Student: The target is an acetyltransferase from Betaproteobacteria, possibly one domain of it.
Target sequence: MSPTRPIASGAHLQHPGHALPYDDGTSIHLRLIEPDDFEREREFVEGLSPRTSYQRLMSVRKPTADELFRWTHIDRSREGAVVATVTIDGRERQVGVARYVMEGADGEAEFAMVIGDEWQGQGLGAQLLSALIELAKQSGVRRLYGNTLSENNAMRSLGRRFGFRQSREPGEAIITMLSLNLLPES
Starting binder, a 69-residue minibinder: EEERLTPEEASRLMRLFLRFLQDNFGLEVMSGKARKLIKKFIRKAPGMTFDELMEAFREFLRELNADFR

This is the structural model for those sequences.
Amino acid sequence: MSPTRPIASGAHLQHPGHALPYDDGTSIHLRLIEPDDFEREREFVEGLSPRTSYQRLMSVRKPTADELFRWTHIDRSREGAVVATVTIDGRERQVGVARYVMEGADGEAEFAMVIGDEWQGQGLGAQLLSALIELAKQSGVRRLYGNTLSENNAMRSLGRRFGFRQSREPGEAIITMLSLNLLPES
Amino acid sequence: EEERLTPEEASRLMRLFLRFLQDNFGLEVMSGKARKLIKKFIRKAPGMTFDELMEAFREFLRELNADFR
Repeated sequence: MSPTRPIASGAHLQHPGHALPYDDGTSIHLRLIEPDDFEREREFVEGLSPRTSYQRLMSVRKPTADELFRWTHIDRSREGAVVATVTIDGRERQVGVARYVMEGADGEAEFAMVIGDEWQGQGLGAQLLSALIELAKQSGVRRLYGNTLSENNAMRSLGRRFGFRQSREPGEAIITMLSLNLLPES
Repeated sequence: EEERLTPEEASRLMRLFLRFLQDNFGLEVMSGKARKLIKKFIRKAPGMTFDELMEAFREFLRELNADFR
């Protein structure tokens, strides 16, 4: 394997033939998050605000500078983050992210994934999840787990395709845990 | 005069709220903290008025955004 190629090199993290269908001249790149993503992360999180008839009901706070700093200046020995970006009019913009954080010393990591609503349903989830799994393996994660809504059939189906097992606590119908054992390196 | 939500009404509103989160905040996989907050909220929703439930949704949403990292 070639450890000299950083995952942040875009198409290598995601195989080159997986350009998502979008405007001509636009392609989606997957890479590791970087400190320079501070403003891209701000714009992404603030752009998740609802634009529907729910906006009076659902007030959304803006992320603080401290939160944005922590989200873009991660401790790579314990955390991983893969961003999905597009370039529009010469500007790179974040459209999704997948992250994990290792919990303690036993190689377990919790993951989360957020995809901008304009980009849902276009295969980005599979690409982000695949990239995050590879990053987690390289970082020594032994088990990756996360929680999704039980009604999110697309995410649950995606988890099954990647080998995640599903479980729920007794009496809990709304949230499903997805869990994947990552085999130790030999 | 305030009407309290029945268990059935609360369940229906909760499902709509959670669907809203999925559709509008891009949450495909949530943190364990968010999961615990959702469970706590589900347990308390029966017996609230609609206005009380909506305020609880707003508070939950503020806390949930902190968990995206």
The structures and binding effects discussed here are all computed estimates, and only experiments could confirm them.

Student: The first candidate is p.Arg15Tyr + p.Asn24Glu + p.Phe25Met, all on the binder's helix 1. What do the old residues touch, and how does it fare?

Tutor: The old contacts can't be read, because the model doesn't settle on a placement for the starting design. The candidate is predicted to leave binding about level, so the start remains the incumbent. Its own placement is just as uncertain, so the contacts offer no explanation.

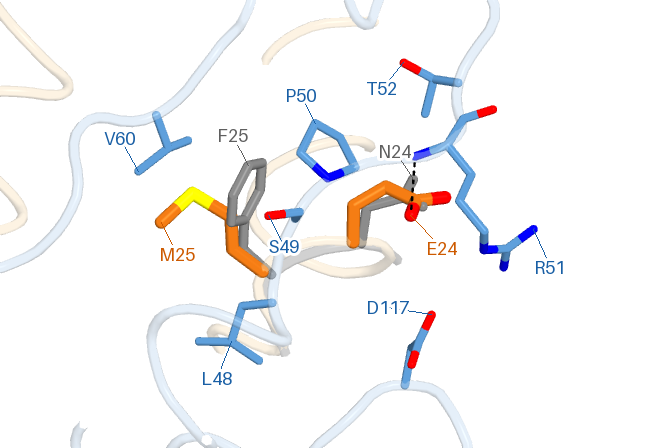
Binder edits p.Phe25Met and p.Asn24Glu with target Leu48, Pro50 and Val60, old side chains in gray, new ones in orange and target residues in blue. The close-ups each come from a single predicted structure, whose polar contacts are dashed; some don't hold up in repeat predictions, and the text doesn't count them.

Student: Now p.Phe25Leu + p.Asn65Gln + p.Arg69Phe, on helix 1, helix 3 and the C-terminal loop. The old contacts are still unreadable, I take it?

Tutor: They are. This candidate is predicted to boost binding by a large margin and becomes the incumbent. Leu25 now packs against target Leu48 and Val60, while the Gln65 side chain hydrogen-bonds to the backbone of target Arg61. Phe69 settles among target Phe44, Val45, Leu48, Trp71 and Val114, and its backbone bonds to Arg99. Swapping a charged arginine for an aromatic ring probably suits that greasy pocket, but the three edits came together, so none can claim the gain.

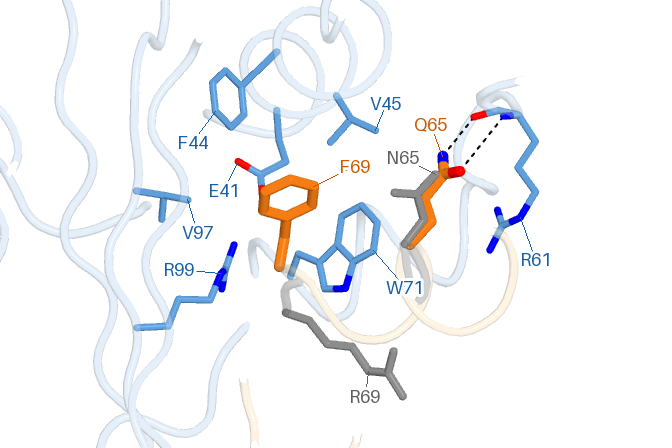
Binder edits p.Arg69Phe and p.Asn65Gln with target Phe44, Val45, Arg61 and Trp71.

Student: Next, p.Met30Phe + p.Arg35Lys + p.Gln65Arg. Met30, on the binder's strand, pairs backbone to backbone with target Asn147 and covers Thr148 and Leu149. Arg35, on helix 2, has a salt bridge to target Glu169, and Gln65 holds Arg61. Does the candidate win?

Tutor: Neither way: predicted binding is about unchanged, and the incumbent stays. Phe30 keeps the strand pairing and adds contact with target Ile175. Lys35 keeps the salt bridge but loses some packing, and Arg65 shifts its hydrogen bond to the backbone of target Val45. Small gains and losses may cancel out here.

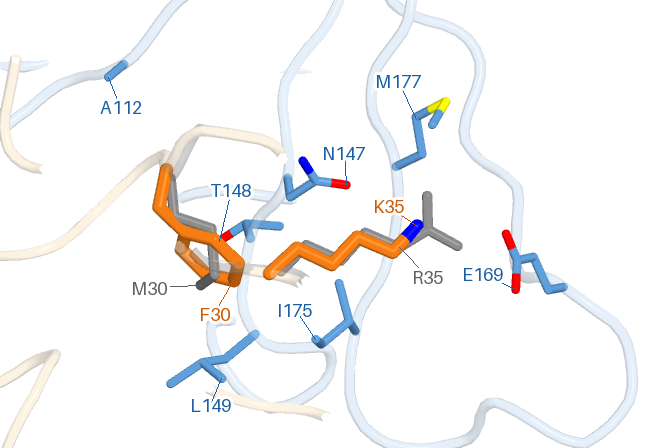
Binder edits p.Met30Phe and p.Arg35Lys with target Asn147, Thr148, Glu169 and Ile175.

Student: What about p.Arg35Trp alone? Arg35 packs on target Asn147, Ile175 and Met177 as well as pairing with Glu169.

Tutor: That is a plain predicted loss, and the edit is dropped. Trp35 still lies against Asn147, Glu169 and Ile175, but it has no charge to pair with the glutamate. Losing that salt bridge is the likely reason, since the lysine tried here kept it.

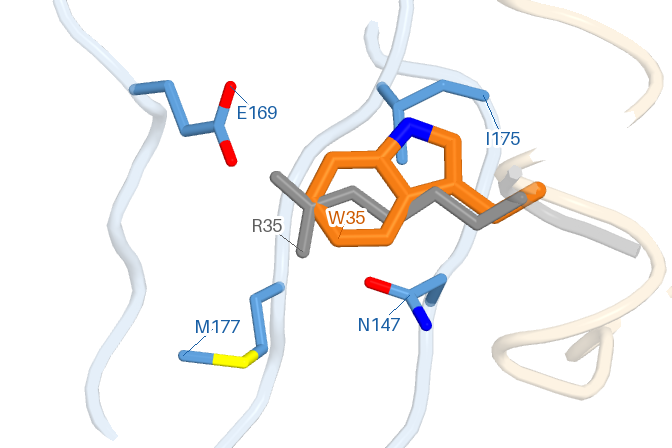
Binder edit p.Arg35Trp with target Asn147, Glu169, Ile175 and Met177.

Student: The next candidate is p.Phe20Trp + p.Ser31Ala + p.Phe69Ile. Phe20, on helix 1, packs on target Pro50 and Met58. Ser31, in a loop, only grazes Glu110 and Asn147, and Phe69 fills its pocket.

Tutor: It is predicted to diminish binding, so the incumbent holds. Trp20 reaches target Tyr54 as well, and Ala31 changes little. Ile69, however, keeps only Val45 and Trp71 and loses the backbone bond to Arg99. The smaller side chain probably fills the pocket less well, though the edits aren't separated.

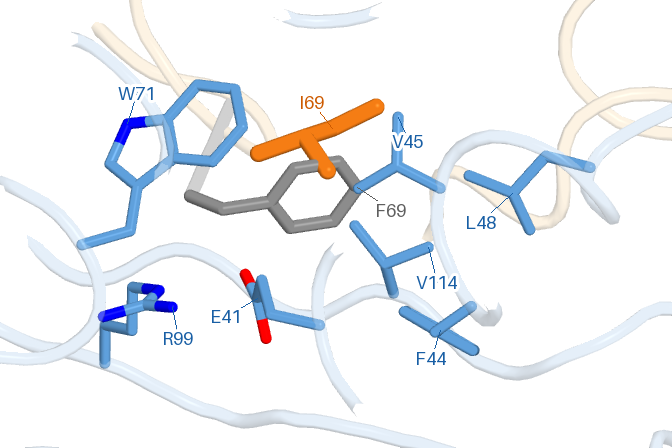
Binder edit p.Phe69Ile with target Phe44, Val45, Leu48, Trp71 and Val114.

Student: Then p.Phe17Leu + p.Gly26Ile + p.Met54Phe. Phe17 packs on target Met58, Gly26 pairs its backbone with Ile115 in a loop, and Met54, on helix 3, touches Tyr54 and Leu57.

Tutor: A large predicted loss, so nothing is carried forward. Ile26 leans on target Ile115, Asp117 and Gln120, but the backbone pairing is gone. Leu17 has only slight contact with Met58, and Phe54 trades Tyr54 for Met58. The bulk added at Gly26 may be what disrupts the pairing, but the candidate can't prove it.

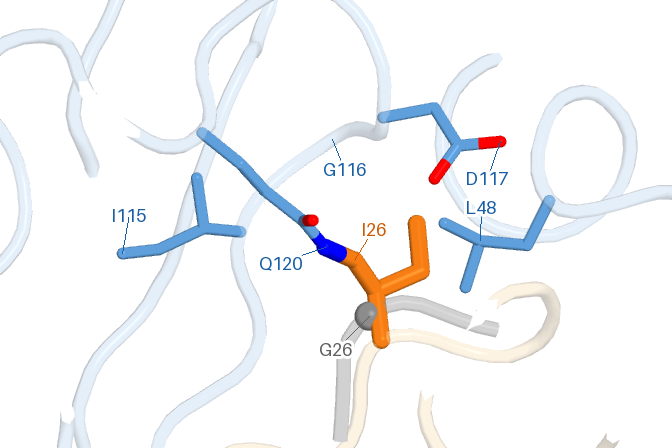
Binder edit p.Gly26Ile with target Leu48, Ile115, Asp117 and Gln120.

Student: Consider p.Leu16Asn + p.Leu25Lys + p.Phe68Ile. Leu16 grazes target Tyr54, Leu25 packs on Leu48 and Val60, and Phe68, in the C-terminal loop, packs on Val114.

Tutor: Binding is predicted to fall sharply, and the incumbent stays. The model no longer gives a placement clear enough to read contacts. A lysine charge probably sits poorly against Leu48 and Val60, but the other two edits may share the blame.

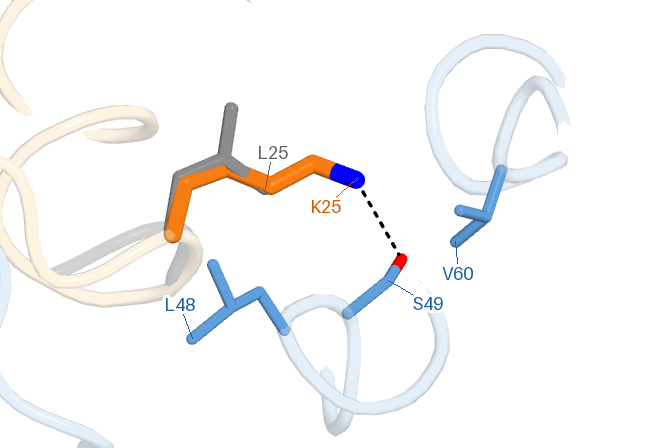
Binder edit p.Leu25Lys with target Leu48, Ser49 and Val60.

Student: Now a single edit, p.Arg62Asp, on helix 3. Arg62 bonds to target Arg61 through its backbone.

Tutor: This one is predicted to boost binding, a plain gain, and it becomes the incumbent. Asp62 keeps the backbone bond and adds packing and a salt bridge to Arg61. Replacing like charge with opposite charge is the likely reason.

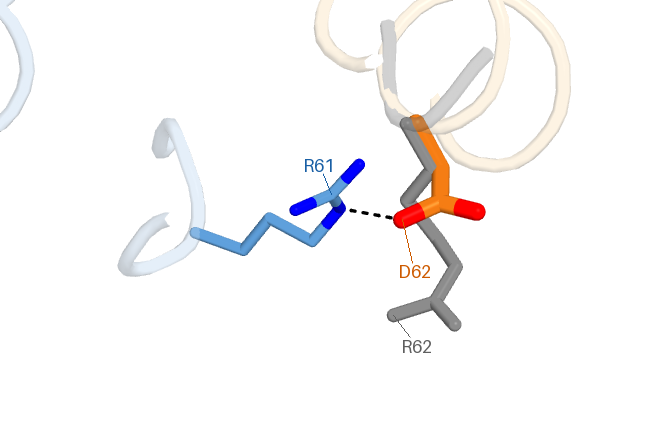
Binder edit p.Arg62Asp with target Arg61.

Student: With Asp62 in place, try p.Leu16Lys + p.Arg19Phe + p.Phe20Trp on helix 1. Leu16 and Arg19 merely graze target Tyr54 and Glu151, and Phe20 packs on Pro50 and Met58.

Tutor: The outcome is a predicted loss, so the incumbent keeps its place. Lys16 finds no steady partner, Phe19 packs on Glu151, and Trp20 retains both old contacts. The Asp62 salt bridge also disappears. An uncharged ring beside a glutamate seems a poor trade, but the cause can't be pinned to one edit.

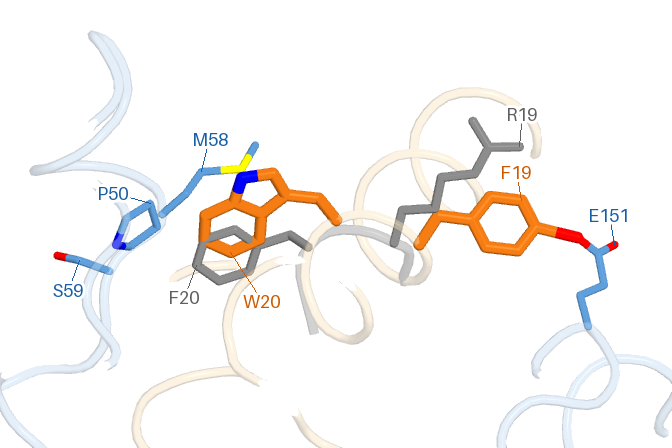
Binder edits p.Phe20Trp and p.Arg19Phe with target Pro50, Met58 and Glu151.

Student: Take p.Glu28Gly, alone. Glu28, on the strand, pairs its backbone with target Met113 and Thr148, packs on Met113 and Ile115, and hydrogen-bonds to Asn152.

Tutor: A large predicted loss follows, and the glutamate stays. Gly28 keeps the backbone bonds but, with no side chain, loses the packing and the bond to Asn152. That missing side chain probably accounts for much of the drop.

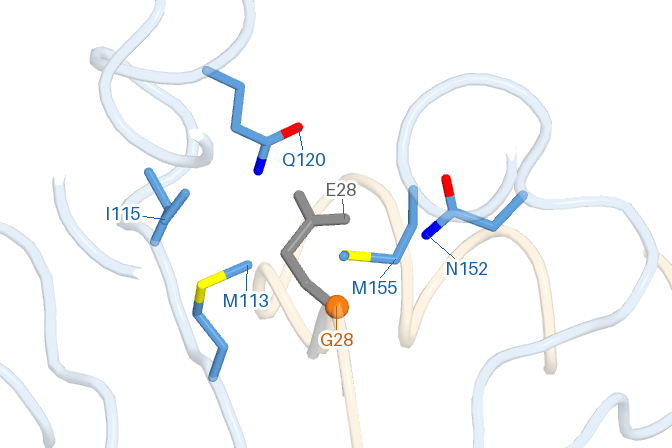
Binder edit p.Glu28Gly with target Met113, Ile115, Asn152 and Met155.

Student: Next is p.Gln22Phe + p.Ser31Asn + p.Asp62Asn. Gln22, on helix 1, packs on target Asn152, Ser31 grazes its two neighbors, and Asp62 holds Arg61.

Tutor: It is predicted to diminish binding, and the incumbent survives. Phe22 moves to Leu149, while Asn31 still makes only light contact. Asn62 hydrogen-bonds to Arg61 but can't form a salt bridge. That lost charge pairing may contribute, among three untested suspects.

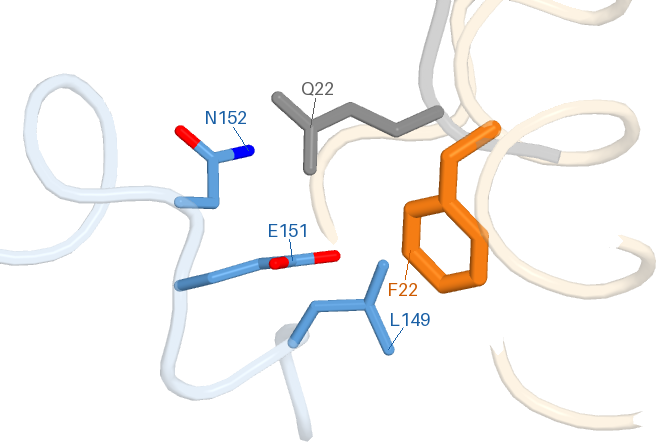
Binder edit p.Gln22Phe with target Leu149, Glu151 and Asn152.

Student: Here is p.Met30Phe + p.Gly32Ser + p.Arg35Lys. Met30 covers target Asn147, Thr148 and Leu149, Gly32 bonds to Glu110 through its backbone at the start of helix 2, and Arg35 pairs with Glu169.

Tutor: This candidate brings a predicted gain and becomes the incumbent. Phe30 adds Ile175 to its contacts, Ser32 adds a side-chain hydrogen bond to Glu110, and Lys35 keeps its salt bridge and packing. More nonpolar contact plus one more polar bond is a reasonable explanation, with the credit shared.

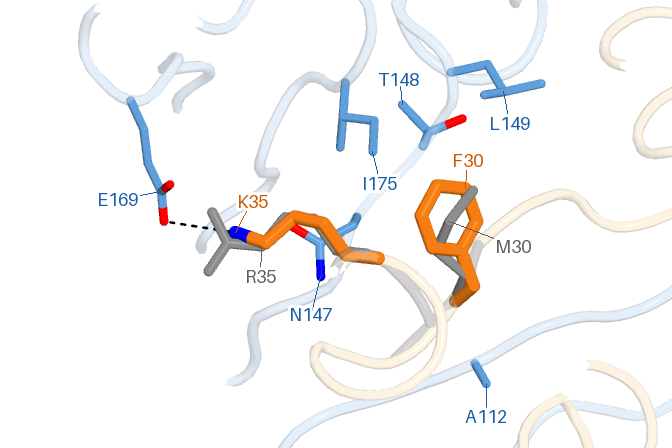
Binder edits p.Met30Phe and p.Arg35Lys with target Asn147, Leu149, Glu169 and Ile175.

Student: From there, p.Met14Val + p.Ser31Gly + p.Leu61Met. Met14 has no steady contact, Ser31 grazes target Glu110 and Asn147, and Leu61, on helix 3, grazes Ser59.

Tutor: Predicted binding barely moves, so the incumbent remains. Val14 still touches nothing steadily, Gly31 adds a light touch on Phe111, and Met61 grazes Val60 instead. Edits at such lightly used positions would be expected to matter little.

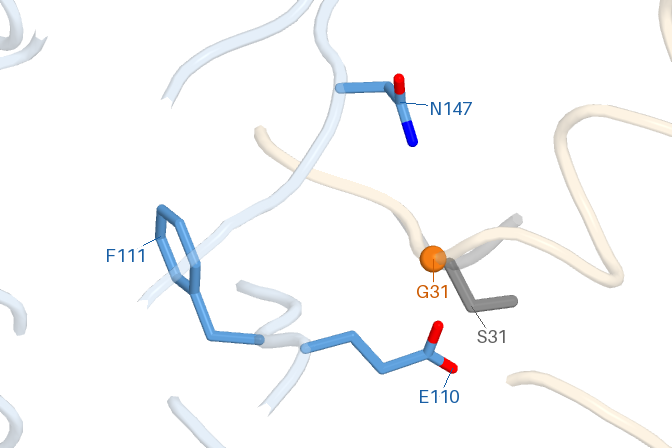
Binder edit p.Ser31Gly with target Glu110, Phe111 and Asn147.

Student: What of p.Leu25Val + p.Glu28His + p.Gln65Asp? Leu25 packs on target Leu48 and Val60, Glu28 makes its strand contacts and bonds to Asn152, and Gln65 holds the Arg61 backbone.

Tutor: A predicted loss, and all three edits are dropped. Val25 has only light contacts. His28 keeps the strand pairing and bonds to Gln120 and Asn152, but no longer packs on Met113. Asp65 loses its hydrogen bond. The shorter side chains at 25 and 65 may simply reach less, though the edits remain entangled.

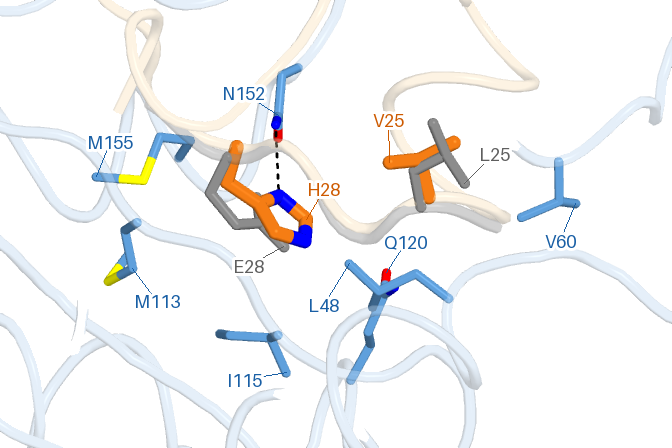
Binder edits p.Glu28His and p.Leu25Val with target Leu48, Val60, Met113 and Asn152.

Student: Then p.Val29Leu + p.Ile38Val + p.Asp62Ser. Val29, on the strand, pairs with target Met113 and packs on Phe111, Ala112, Gly146 and Met155. Ile38, on helix 2, packs on Ile175, and Asp62 pairs with Arg61.

Tutor: Binding is predicted to drop by a large amount, so the incumbent stands. Leu29 loses Gly146, Val38 still meets Ile175, and Ser62 swaps the salt bridge for a hydrogen bond. Losing the charge at 62 could hurt, but these modest contact changes don't fully explain so large a fall.

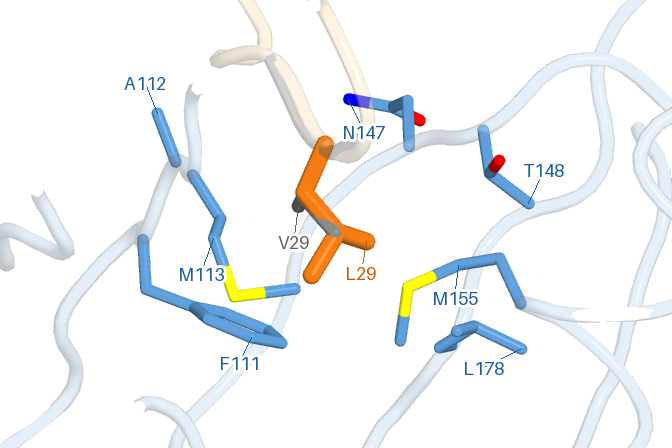
Binder edit p.Val29Leu with target Phe111, Ala112, Met113 and Met155.

Student: Now p.Phe30Tyr alone. Phe30 packs on target Asn147, Thr148, Leu149 and Ile175 and pairs with the strand. Could one hydroxyl matter?

Tutor: In the predictions it does: a large loss, and Phe30 stays. Tyr30 keeps the backbone bonds but loses Ile175, and binder Lys39 loses its contacts with Glu172 and Ile175. The added polar group may suit this nonpolar contact poorly, although the size of the drop is surprising.

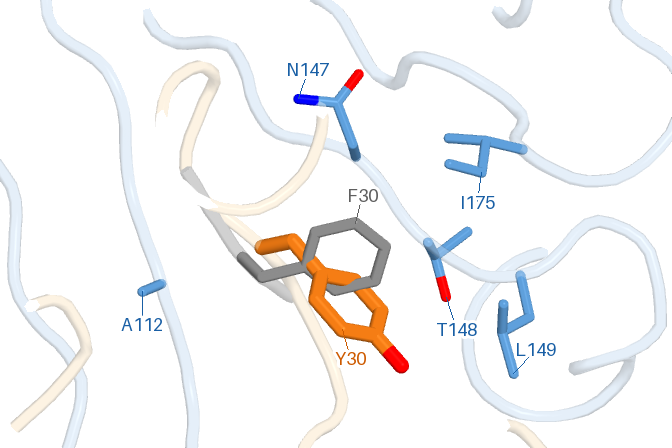
Binder edit p.Phe30Tyr with target Asn147, Thr148, Leu149 and Ile175.

Student: And p.Ser31Gly by itself, where the serine only grazes target Glu110 and Asn147?

Tutor: Predicted binding is essentially flat, and the incumbent is kept. Gly31 touches the same two residues lightly, plus Phe111. The side chain had little contact to lose, which fits the result.

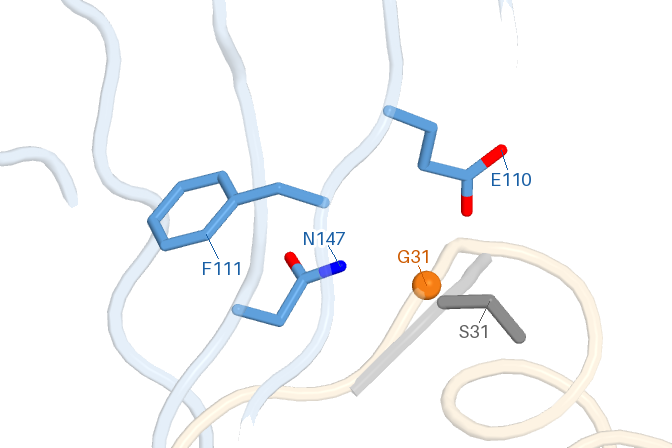
Binder edit p.Ser31Gly, tested alone, with target Glu110, Phe111 and Asn147.

Student: Consider p.Asp23Phe + p.Phe30Tyr + p.Ile42Lys. Asp23, on helix 1, bonds to target Gln120 through its backbone, Phe30 makes its usual contacts, and Ile42, on helix 2, packs on Ile174.

Tutor: The prediction is a large loss, so the incumbent is unchanged. Phe23 keeps the backbone bond, and Tyr30 loses Leu149 and Ile175. Lys42 gains a salt bridge to Glu172, but Lys39 gives up its own. The tyrosine alone already brought a large loss, so the other two edits can't be judged.

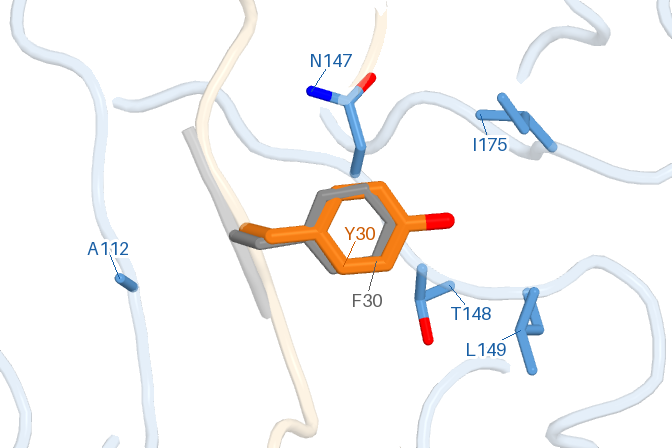
Binder edit p.Phe30Tyr, tested with two other edits, with target Asn147, Thr148, Leu149 and Ile175.

Student: So which design stands as the overall best?

Tutor: The one that took in p.Met30Phe + p.Gly32Ser + p.Arg35Lys, on top of Leu25, Asp62, Gln65 and Phe69. It is predicted to bind far better than the start, with a confident modelled interface.
Final binder sequence: EEERLTPEEASRLMRLFLRFLQDNLGLEVFSSKAKKLIKKFIRKAPGMTFDELMEAFREFLDELQADFF

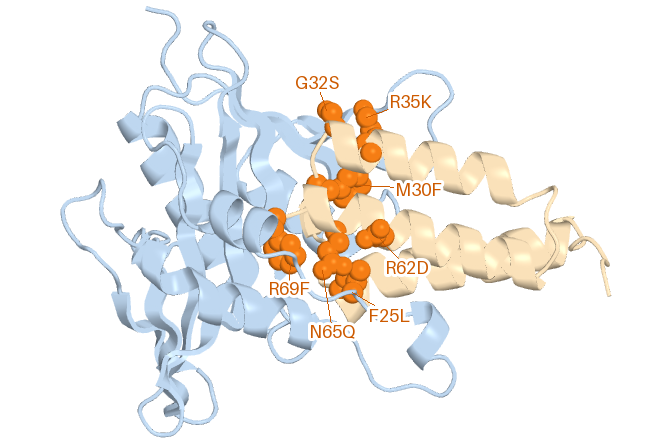
The whole final complex, with the target in pale blue, the binder in pale orange and the side chains that differ from the start as orange spheres.

Student: What does this target want from a binder?

Tutor: The predictions favor a nonpolar core with charges matched around it. The clearest lessons come from edits tested alone. Position 30 wants phenylalanine rather than tyrosine, against target Leu149 and Ile175. Position 28 needs a real side chain, and glutamate serves well. Position 35 wants a positive charge facing Glu169: lysine and arginine both keep the salt bridge, and tryptophan doesn't. Position 62 favors aspartate over arginine, opposite Arg61.

Other lessons are less certain, because the edits came in groups. Leucine at 25 and phenylalanine at 69 appear to suit their greasy pockets, and glutamine at 65 reaches the Arg61 backbone. Gly26 is probably best left alone, as is Val29. Position 31 tolerates glycine, so it offers little to gain. What to avoid, then, is charge in the nonpolar pockets, like charges facing each other, and the loss of side chains that already do several jobs.